Designing a nanobody against the RNA chaperone Hfq

The target is the bacterial RNA chaperone Hfq: MSNERSLKVQDGYLNFLRRERIPVAVHFLTGMQLRGIVRGFDTYTFVLELEGTNKQVLIFKHSVLYIDPMRPVGDVVGKLMEETQQQEQARQAQQKQQQKQKRPQPKAEPARAE

The starting nanobody, numbered sequentially along its chain, is: QVQLVETGGGLVQPGGSLRLSCTASGFTFSSSYMYWVRQAPGKGLEWLSEIWLSDGSTSYADSVKGRFTISRDNAKNTLYLQMNSLQPDDTAVYFCAKVILGIVTPNDPGEYWGQGTQVTVSS

Co-folded model of the target and the binder:
């Protein structure tokens, strides 16, 4: 759990929805739905744009039961795992290249409190 | 009343082309989000392409990119899918869909679908 390099499913899933402009239905604990496009998110919230009105609504994640993509999206978790592995491999290759050519940079293990 | 009617399917040889049409009524076509999907025999739904009619932006699944082109004619309320270089594994029923966005009640449909049009690619 404390491995910062593990898959963060919630952030990855929300970013996939945002990046690909996937229309979603947000199902609230009350049974209400809002349908729109994820425009951004942070730890506790995300913003949904309600097409047709150009209104952006800030949604607090704790009020949401689930988010349902409104078109087929395939294996989202599989795509996220592949992207994470590719990013890890690219970062490791870049670190090896920098270490081989020059070493003026500090080690890439910053304090977590940052 | 929202209605979507797909036409233009048929039998075609490998390497051939077809243009599918989706004629829409009962909503403001030019501000909608619409997409094409297909369902091959015994398979689930596969998303193919989408269009945001308000700004004309489009996207394609990797499996059809470069071969299929989504377009529209706003005056005719018609969405098109031009399919080139067809292969046997493109054989499927093709559907267009419209997504319902905004504030809705739980009983509202999330989307409307046409009846589908059969495309068969066989030598």

Every structure and binding outcome described here comes from a computed prediction, and none is measured.

The first variant makes two substitutions in the nanobody's CDR3 loop, P106→L and G110→D. P106 only grazes target G31 and Q33, while G110 grazes target R35 and M70. The pair is predicted to weaken binding, so the starting design stays. The variant cannot be placed reliably on Hfq. Proline and glycine both have unusual backbone preferences, so a change in loop shape is one possible cause.

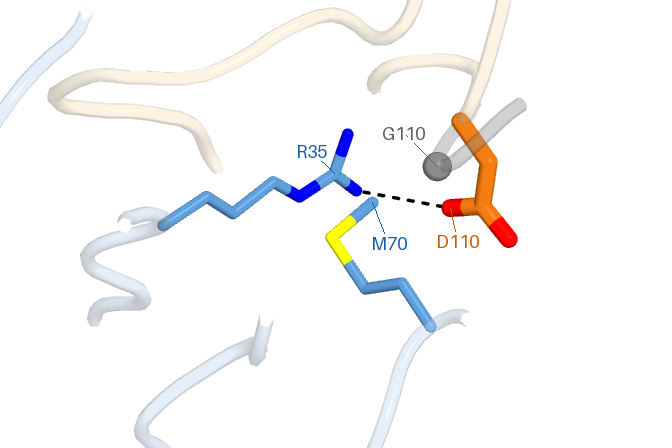
G110→D is shown near target R35 and M70, with the old side chain gray, the new one orange and the target's residues blue. These views use one predicted model apiece and draw its polar contacts as dashes; the text follows the consensus of the predictions, so the two can differ.

Next come V99→I, L101→F and V104→I, all in CDR3. V99 rests against target M70, L101 against target R35 and E51, and V104 against target Q33 and R35. The set is predicted to be neutral and is not kept. I99 adds target P23, F101 adds target P23 and G36, and I104 forms a backbone hydrogen bond with target Q33. However, binder Y35 and V37 lose their packing around target P72, which may cancel the gains.

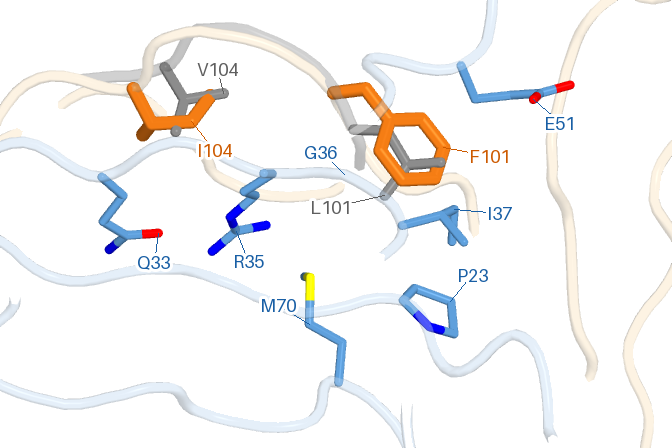
L101→F and V104→I appear with target P23, Q33, R35, G36 and E51.

V104→K and P109→I replace the valine lying on target Q33 and R35 and a proline whose backbone hydrogen-bonds to that arginine. Predicted affinity is lower, and both are dropped. No dependable binding pose emerges, perhaps in part because a lysine would be repelled by the positive target R35.

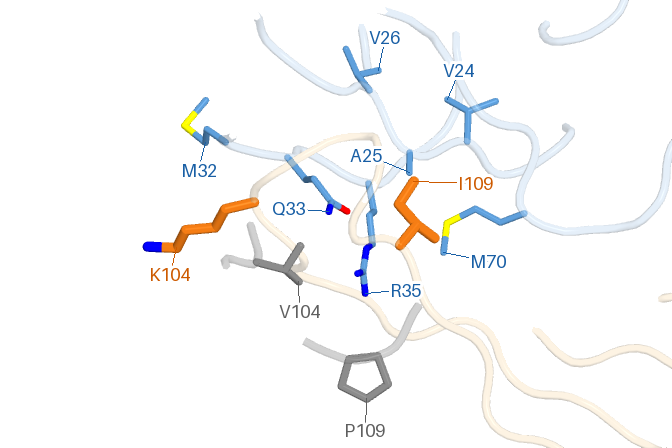
V104→K and P109→I are overlaid on the earlier design's pose, near target M32, Q33, R35 and M70.

Another variant combines G102→L, V104→Y and G110→F. All three positions meet target R35: G102 through a backbone-to-backbone hydrogen bond, V104 through packing and G110 only lightly. The combination is predicted to be deleterious and is set aside. Its placement is uncertain, but three larger side chains could keep CDR3 from lying close to the target strand that carries R35.

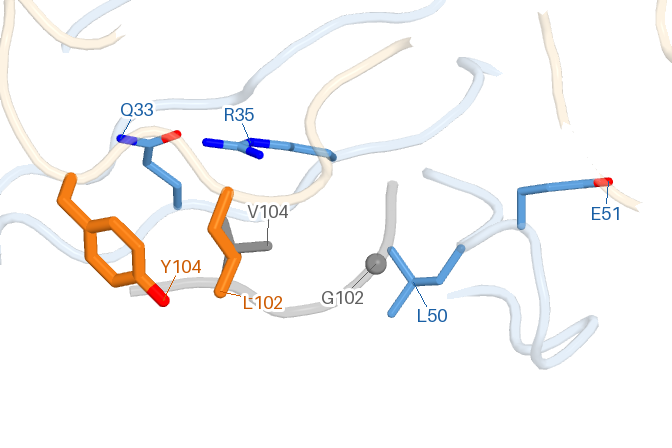
G102→L and V104→Y are overlaid on the earlier design's pose, with target Q33, R35, L50 and E51.

I100→Y changes a residue that brushes target R35 and M70, and G102→S changes the glycine bonded to the backbone of target R35. Together they are predicted to weaken binding, leaving the starting design in place. The modelled complex is unreliable. Position 102 may have no room for even a small side chain, although the tyrosine could also be responsible.

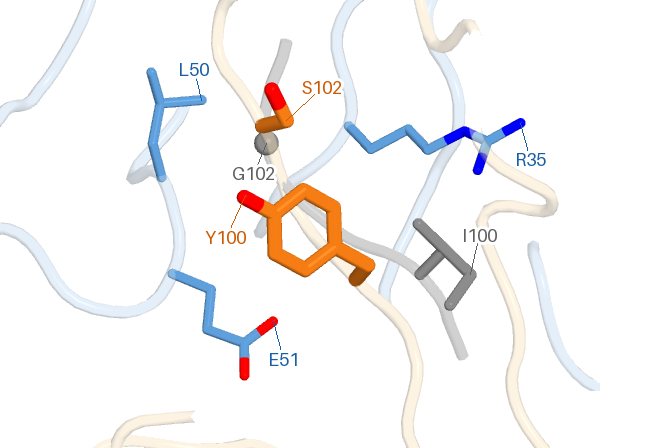
G102→S and I100→Y are drawn with target R35, L50 and E51.

V104→W and P109→Q alter the valine against target Q33 and R35 and the proline bonded to that arginine. This variant has lower predicted affinity and is discarded. It settles into no clear pose. Tryptophan may be too large for the site, or the loop may need the stiffness of proline.

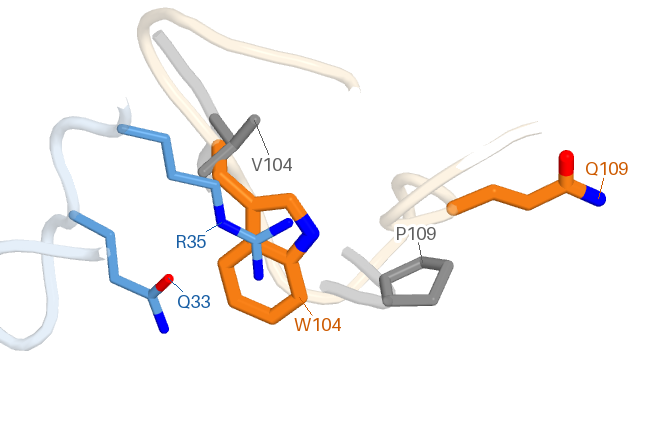
V104→W and P109→Q are shown beside target Q33 and R35.

The next variant joins Y35→W in CDR1 with V99→I and L101→F. Binder Y35 hydrogen-bonds to the backbone of target M70 and lies against target R71 and P72. V99 touches target M70, and L101 touches target R35 and E51. These substitutions are predicted to strengthen binding, and the variant becomes the best design so far.

W35 now packs against target M70, while I99 makes only light contact. F101 spreads across target P23, R35, G36 and E51, a surface that plausibly suits a flat ring because glycine leaves the backbone exposed. Binder V104 gains a backbone hydrogen bond to target Q33, though binder P109 loses its bond to target R35. The earlier neutral variant also had I99 and F101, so the difference lies in adding W35, retaining V104, or both.

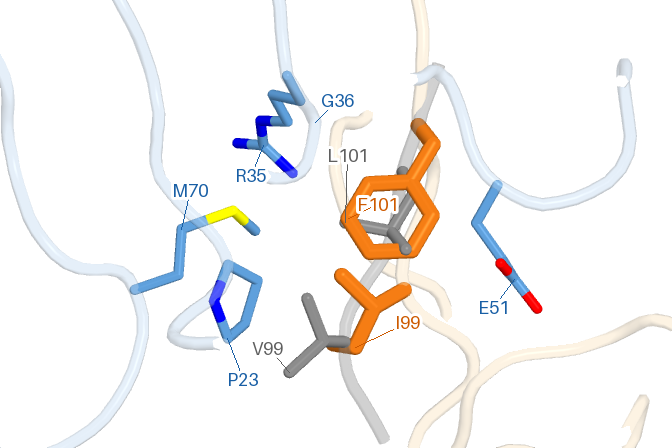
L101→F and V99→I appear with target P23, R35, G36, E51 and M70.

On this new background, Y33→R replaces a CDR1 ring resting on target P23, and E50→L replaces a CDR2 glutamate that forms a salt bridge with target R71. Predicted affinity is far lower, and neither is kept. There is no trustworthy pose to inspect, but removing an acid and adding a base near target R71 probably turns attraction into repulsion.

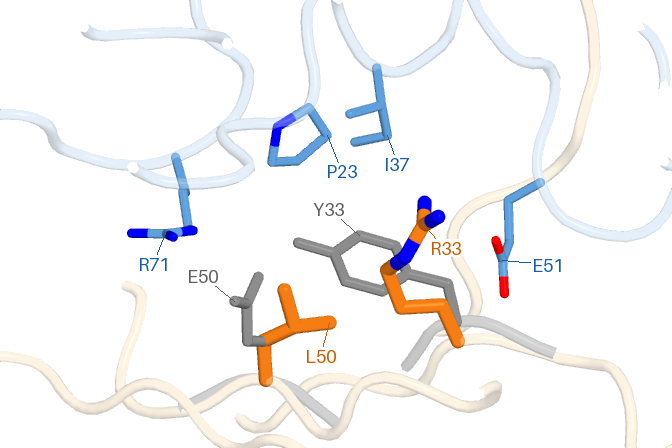
Y33→R and E50→L are overlaid on the earlier design's pose, with target P23, I37, E51 and R71.

Y33→K removes the same ring from target P23, while D55→E lengthens a CDR2 acid paired with target R21. The variant is predicted to be strongly deleterious and is dropped. Its position on Hfq is unresolved. Lysine is the more drastic change, plausibly giving up ring packing and bringing positive charge near target R21 and R71.

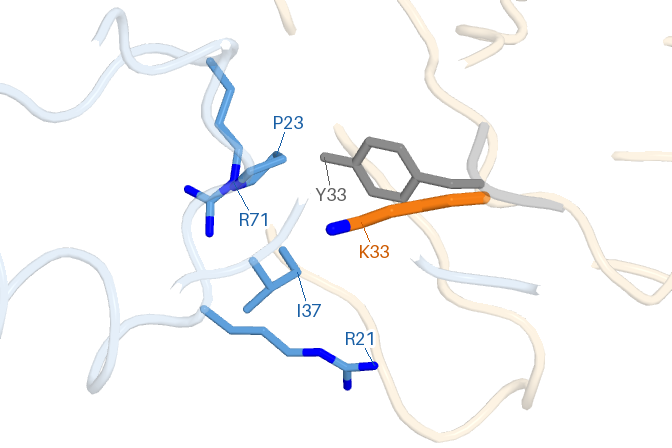
Y33→K is overlaid on the earlier design's pose, among target R21, P23, I37 and R71.

With D55→I and I99→L, the acid paired with target R21 becomes hydrophobic, and a residue grazing target R35 and M70 changes shape. Binding is predicted to weaken, so the best design so far stands. L99 packs against target M70, but I55 has no lasting contact with Hfq. Losing a negative charge near target R21 may cost more than the packing returns.

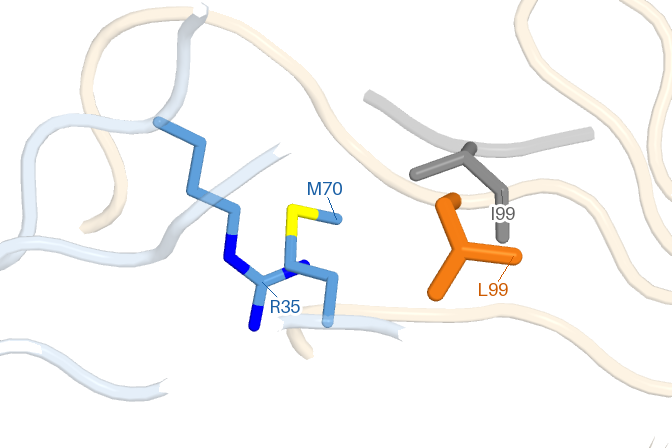
I99→L is drawn beside target R35 and M70.

S54→K replaces a CDR2 serine hydrogen-bonded to target E51, and F101→N replaces the ring covering target P23, R35, G36 and E51. The pair is predicted to weaken binding greatly and is rejected. No reliable complex is obtained. A small polar asparagine probably cannot cover the same surface, and any attraction between the lysine and target E51 does not appear to compensate.

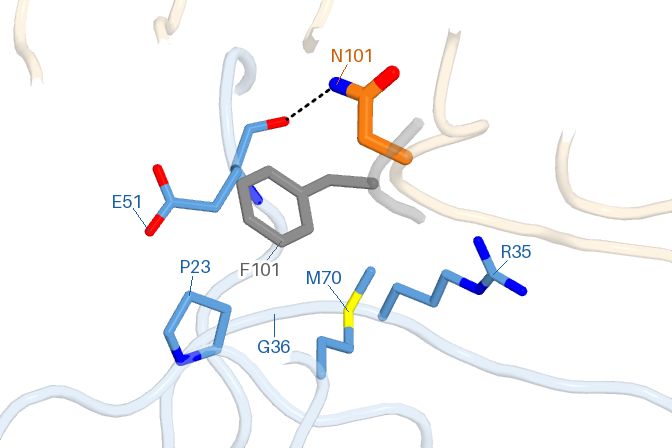
F101→N is shown with target P23, R35, G36, E51 and M70.

W35→Y and I99→V restore two starting residues, accompanied by I100→V. Binder W35 rests on target M70, I99 grazes target R35 and M70, and I100 grazes target R35. Predicted affinity is lower, and the substitutions are not adopted. V99 packs against target M70, but Y35 holds no steady contact, and binder E111 loses a salt bridge to target R35. This fits a useful role for tryptophan at binder position 35 without isolating it.

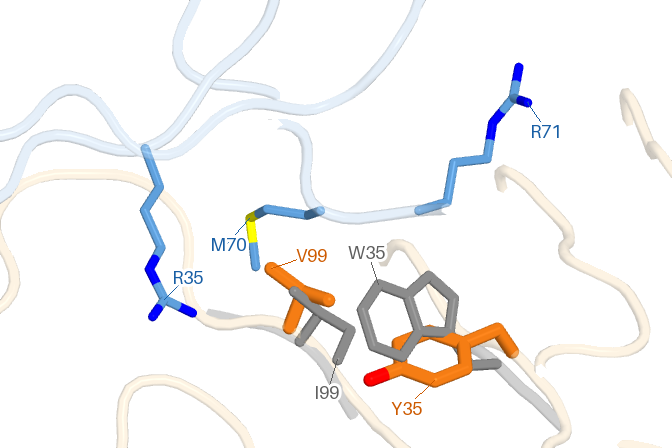
W35→Y and I99→V appear near target R35, M70 and R71.

The following variant carries W52→H, S54→T and G102→E. In CDR2, W52 lies against target R21, I37 and E51, and S54 hydrogen-bonds to target E51. G102 pairs with the backbone of target R35. The set is predicted to be highly deleterious and is discarded. Its contacts cannot be read with confidence, but histidine would cover less surface, and glutamate could crowd the backbone pairing.

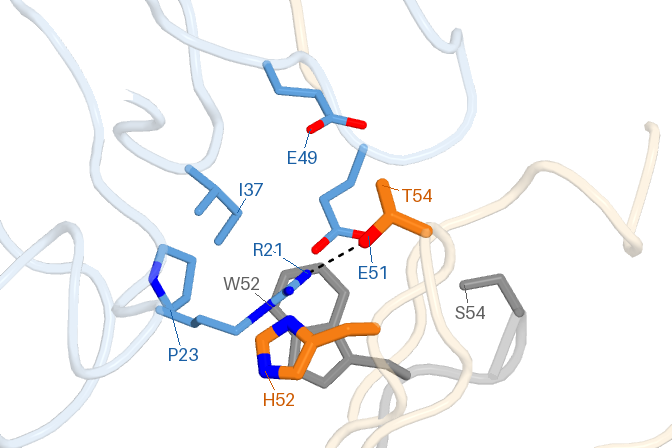
W52→H and S54→T are drawn with target R21, P23, I37, E49 and E51.

L53→P changes a CDR2 residue with no persistent target contact, and I103→V shortens a CDR3 side chain touching target M32. Predicted affinity is higher, making this the best design so far. P53 packs against target E51, V103 still reaches target M32, and binder S54 gains a hydrogen bond to target R21. Proline may hold CDR2 in a suitable shape, though its effect cannot be separated from the valine's.

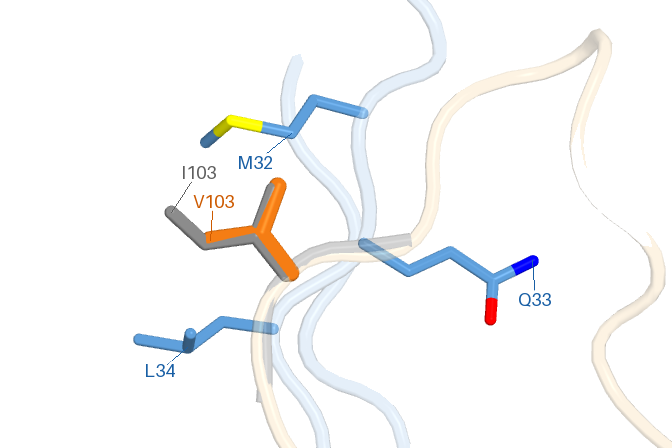
I103→V is shown beside target M32, Q33 and L34.

I100→Y and G102→E alter the light contact with target R35 and M70 and the glycine bonded to the target strand. Far lower predicted affinity rules this variant out. It has no well-defined pose. Leucine, serine and glutamate at binder position 102 have all accompanied losses, suggesting a need for glycine, although none is tested alone.

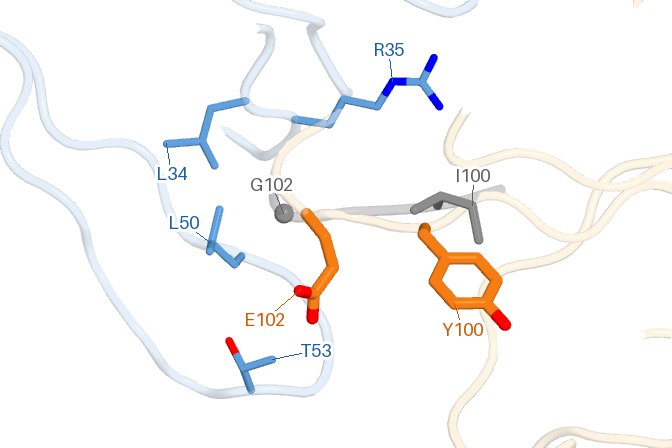
G102→E and I100→Y appear with target L34, R35, L50 and T53.

D55→W and F101→W replace the partner of target R21 and the ring over target P23, R35, G36 and E51. They are predicted to weaken binding sharply and are not kept. W101 reaches further, adding target I37 and M70, but W55 only skims target R21 and E49. Binder W52 and S54 lose contacts with target R21, and binder Y33 leaves target P23. The bulky rings may gain their own contacts by displacing their neighbors.

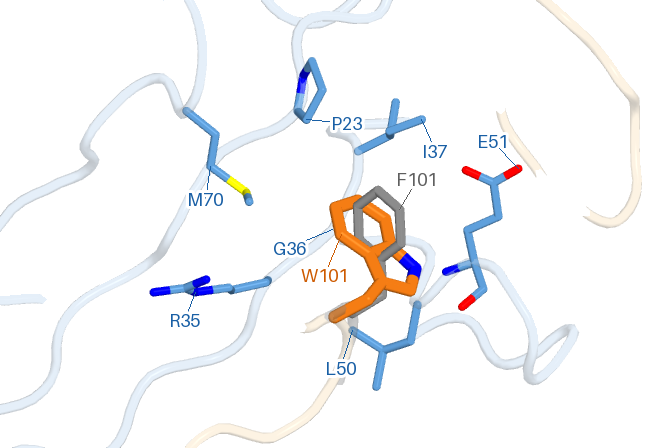
F101→W is drawn among target P23, R35, G36, I37, E51 and M70.

D55→E and E111→D change the lengths of two binder acids, which form salt bridges with target R21 and R35 respectively. Predicted affinity is about unchanged, so the best design so far remains. D111 keeps its bridge, whereas E55 loses steady contact and binder S54 loses both hydrogen bonds. Extra packing by binder F101 on target I37 and L50, and by binder V104 on target Q33, may compensate. The bridge from position 55 therefore seems dispensable here, with the charge retained.

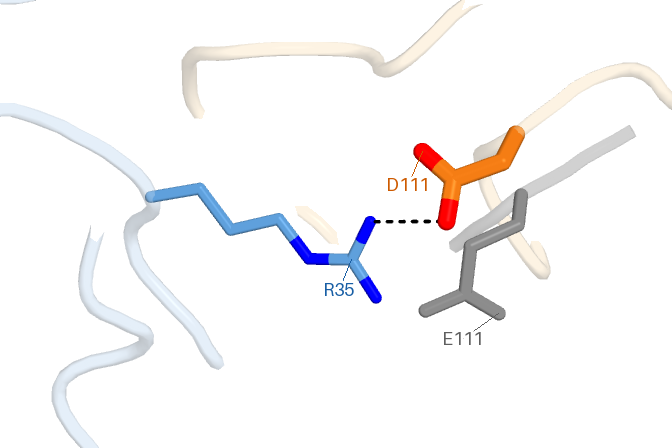
E111→D is shown next to target R35.

I100→D puts an acid where isoleucine brushes target R35 and M70, and P106→Y replaces a proline now resting on target G31. The pair is predicted to be beneficial and is carried forward. D100 only grazes target R35 and Y106 has no stable contact, so their direct contacts explain little. Elsewhere, binder F101, V103 and V104 gain packing on target L50, L34 and Q33 respectively, while binder W52 leaves target P23 and binder G110 loses a hydrogen bond to target R35. The loop may seat better, perhaps helped by attraction between the aspartate and that arginine.

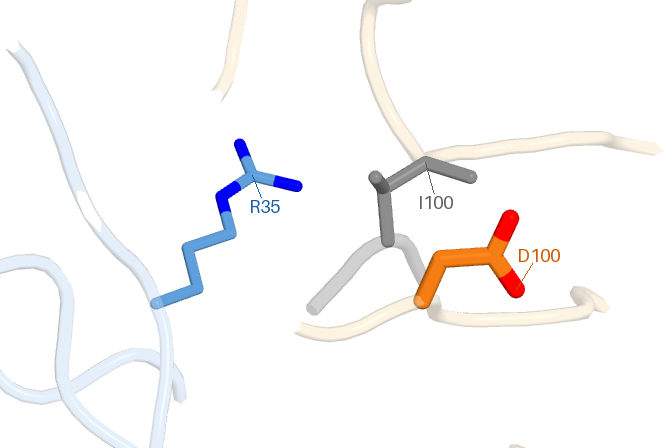
I100→D is drawn beside target R35.

This last variant is the best overall, carrying Y35→W, L53→P, V99→I, I100→D, L101→F, I103→V and P106→Y. Its predicted affinity is far higher than the starting design's, and its interface is modelled with moderate confidence.

Its sequence is: QVQLVETGGGLVQPGGSLRLSCTASGFTFSSSYMWWVRQAPGKGLEWLSEIWPSDGSTSYADSVKGRFTISRDNAKNTLYLQMNSLQPDDTAVYFCAKIDFGVVTYNDPGEYWGQGTQVTVSS

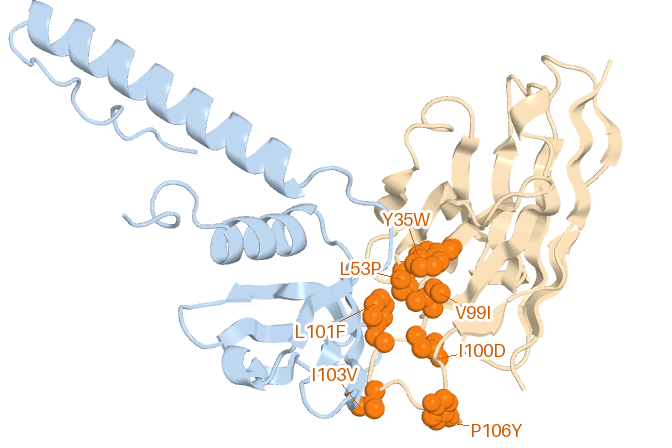
The whole final complex shows Hfq in pale blue and the nanobody in pale orange, with side chains that differ from the start as orange spheres.

The predictions favor a binder whose CDR3 lies along the target strand from Q33 to R35. Glycine at binder position 102 and a compact valine at 104 supply backbone hydrogen bonds, with V103 against target L34. Phenylalanine at 101 covers the patch around target G36, and an acid at 111 pairs with target R35.

Outside CDR3, they favor aromatic packing: binder Y33 on target P23, W35 on target M70, W47 on target R71 and P72, and W52 on target R21, I37 and E51. The target's arginines also take polar partners, with binder E50 meeting target R71 and binder S54, D55 and S57 meeting target R21.

The predictions disfavor positive residues near these arginines, any replacement of binder G102, large rings at 104, hydrophobic residues at 55, and the replacements tried at P109 and G110. Because every variant changes several residues, these preferences are inferred from combinations rather than established one position at a time.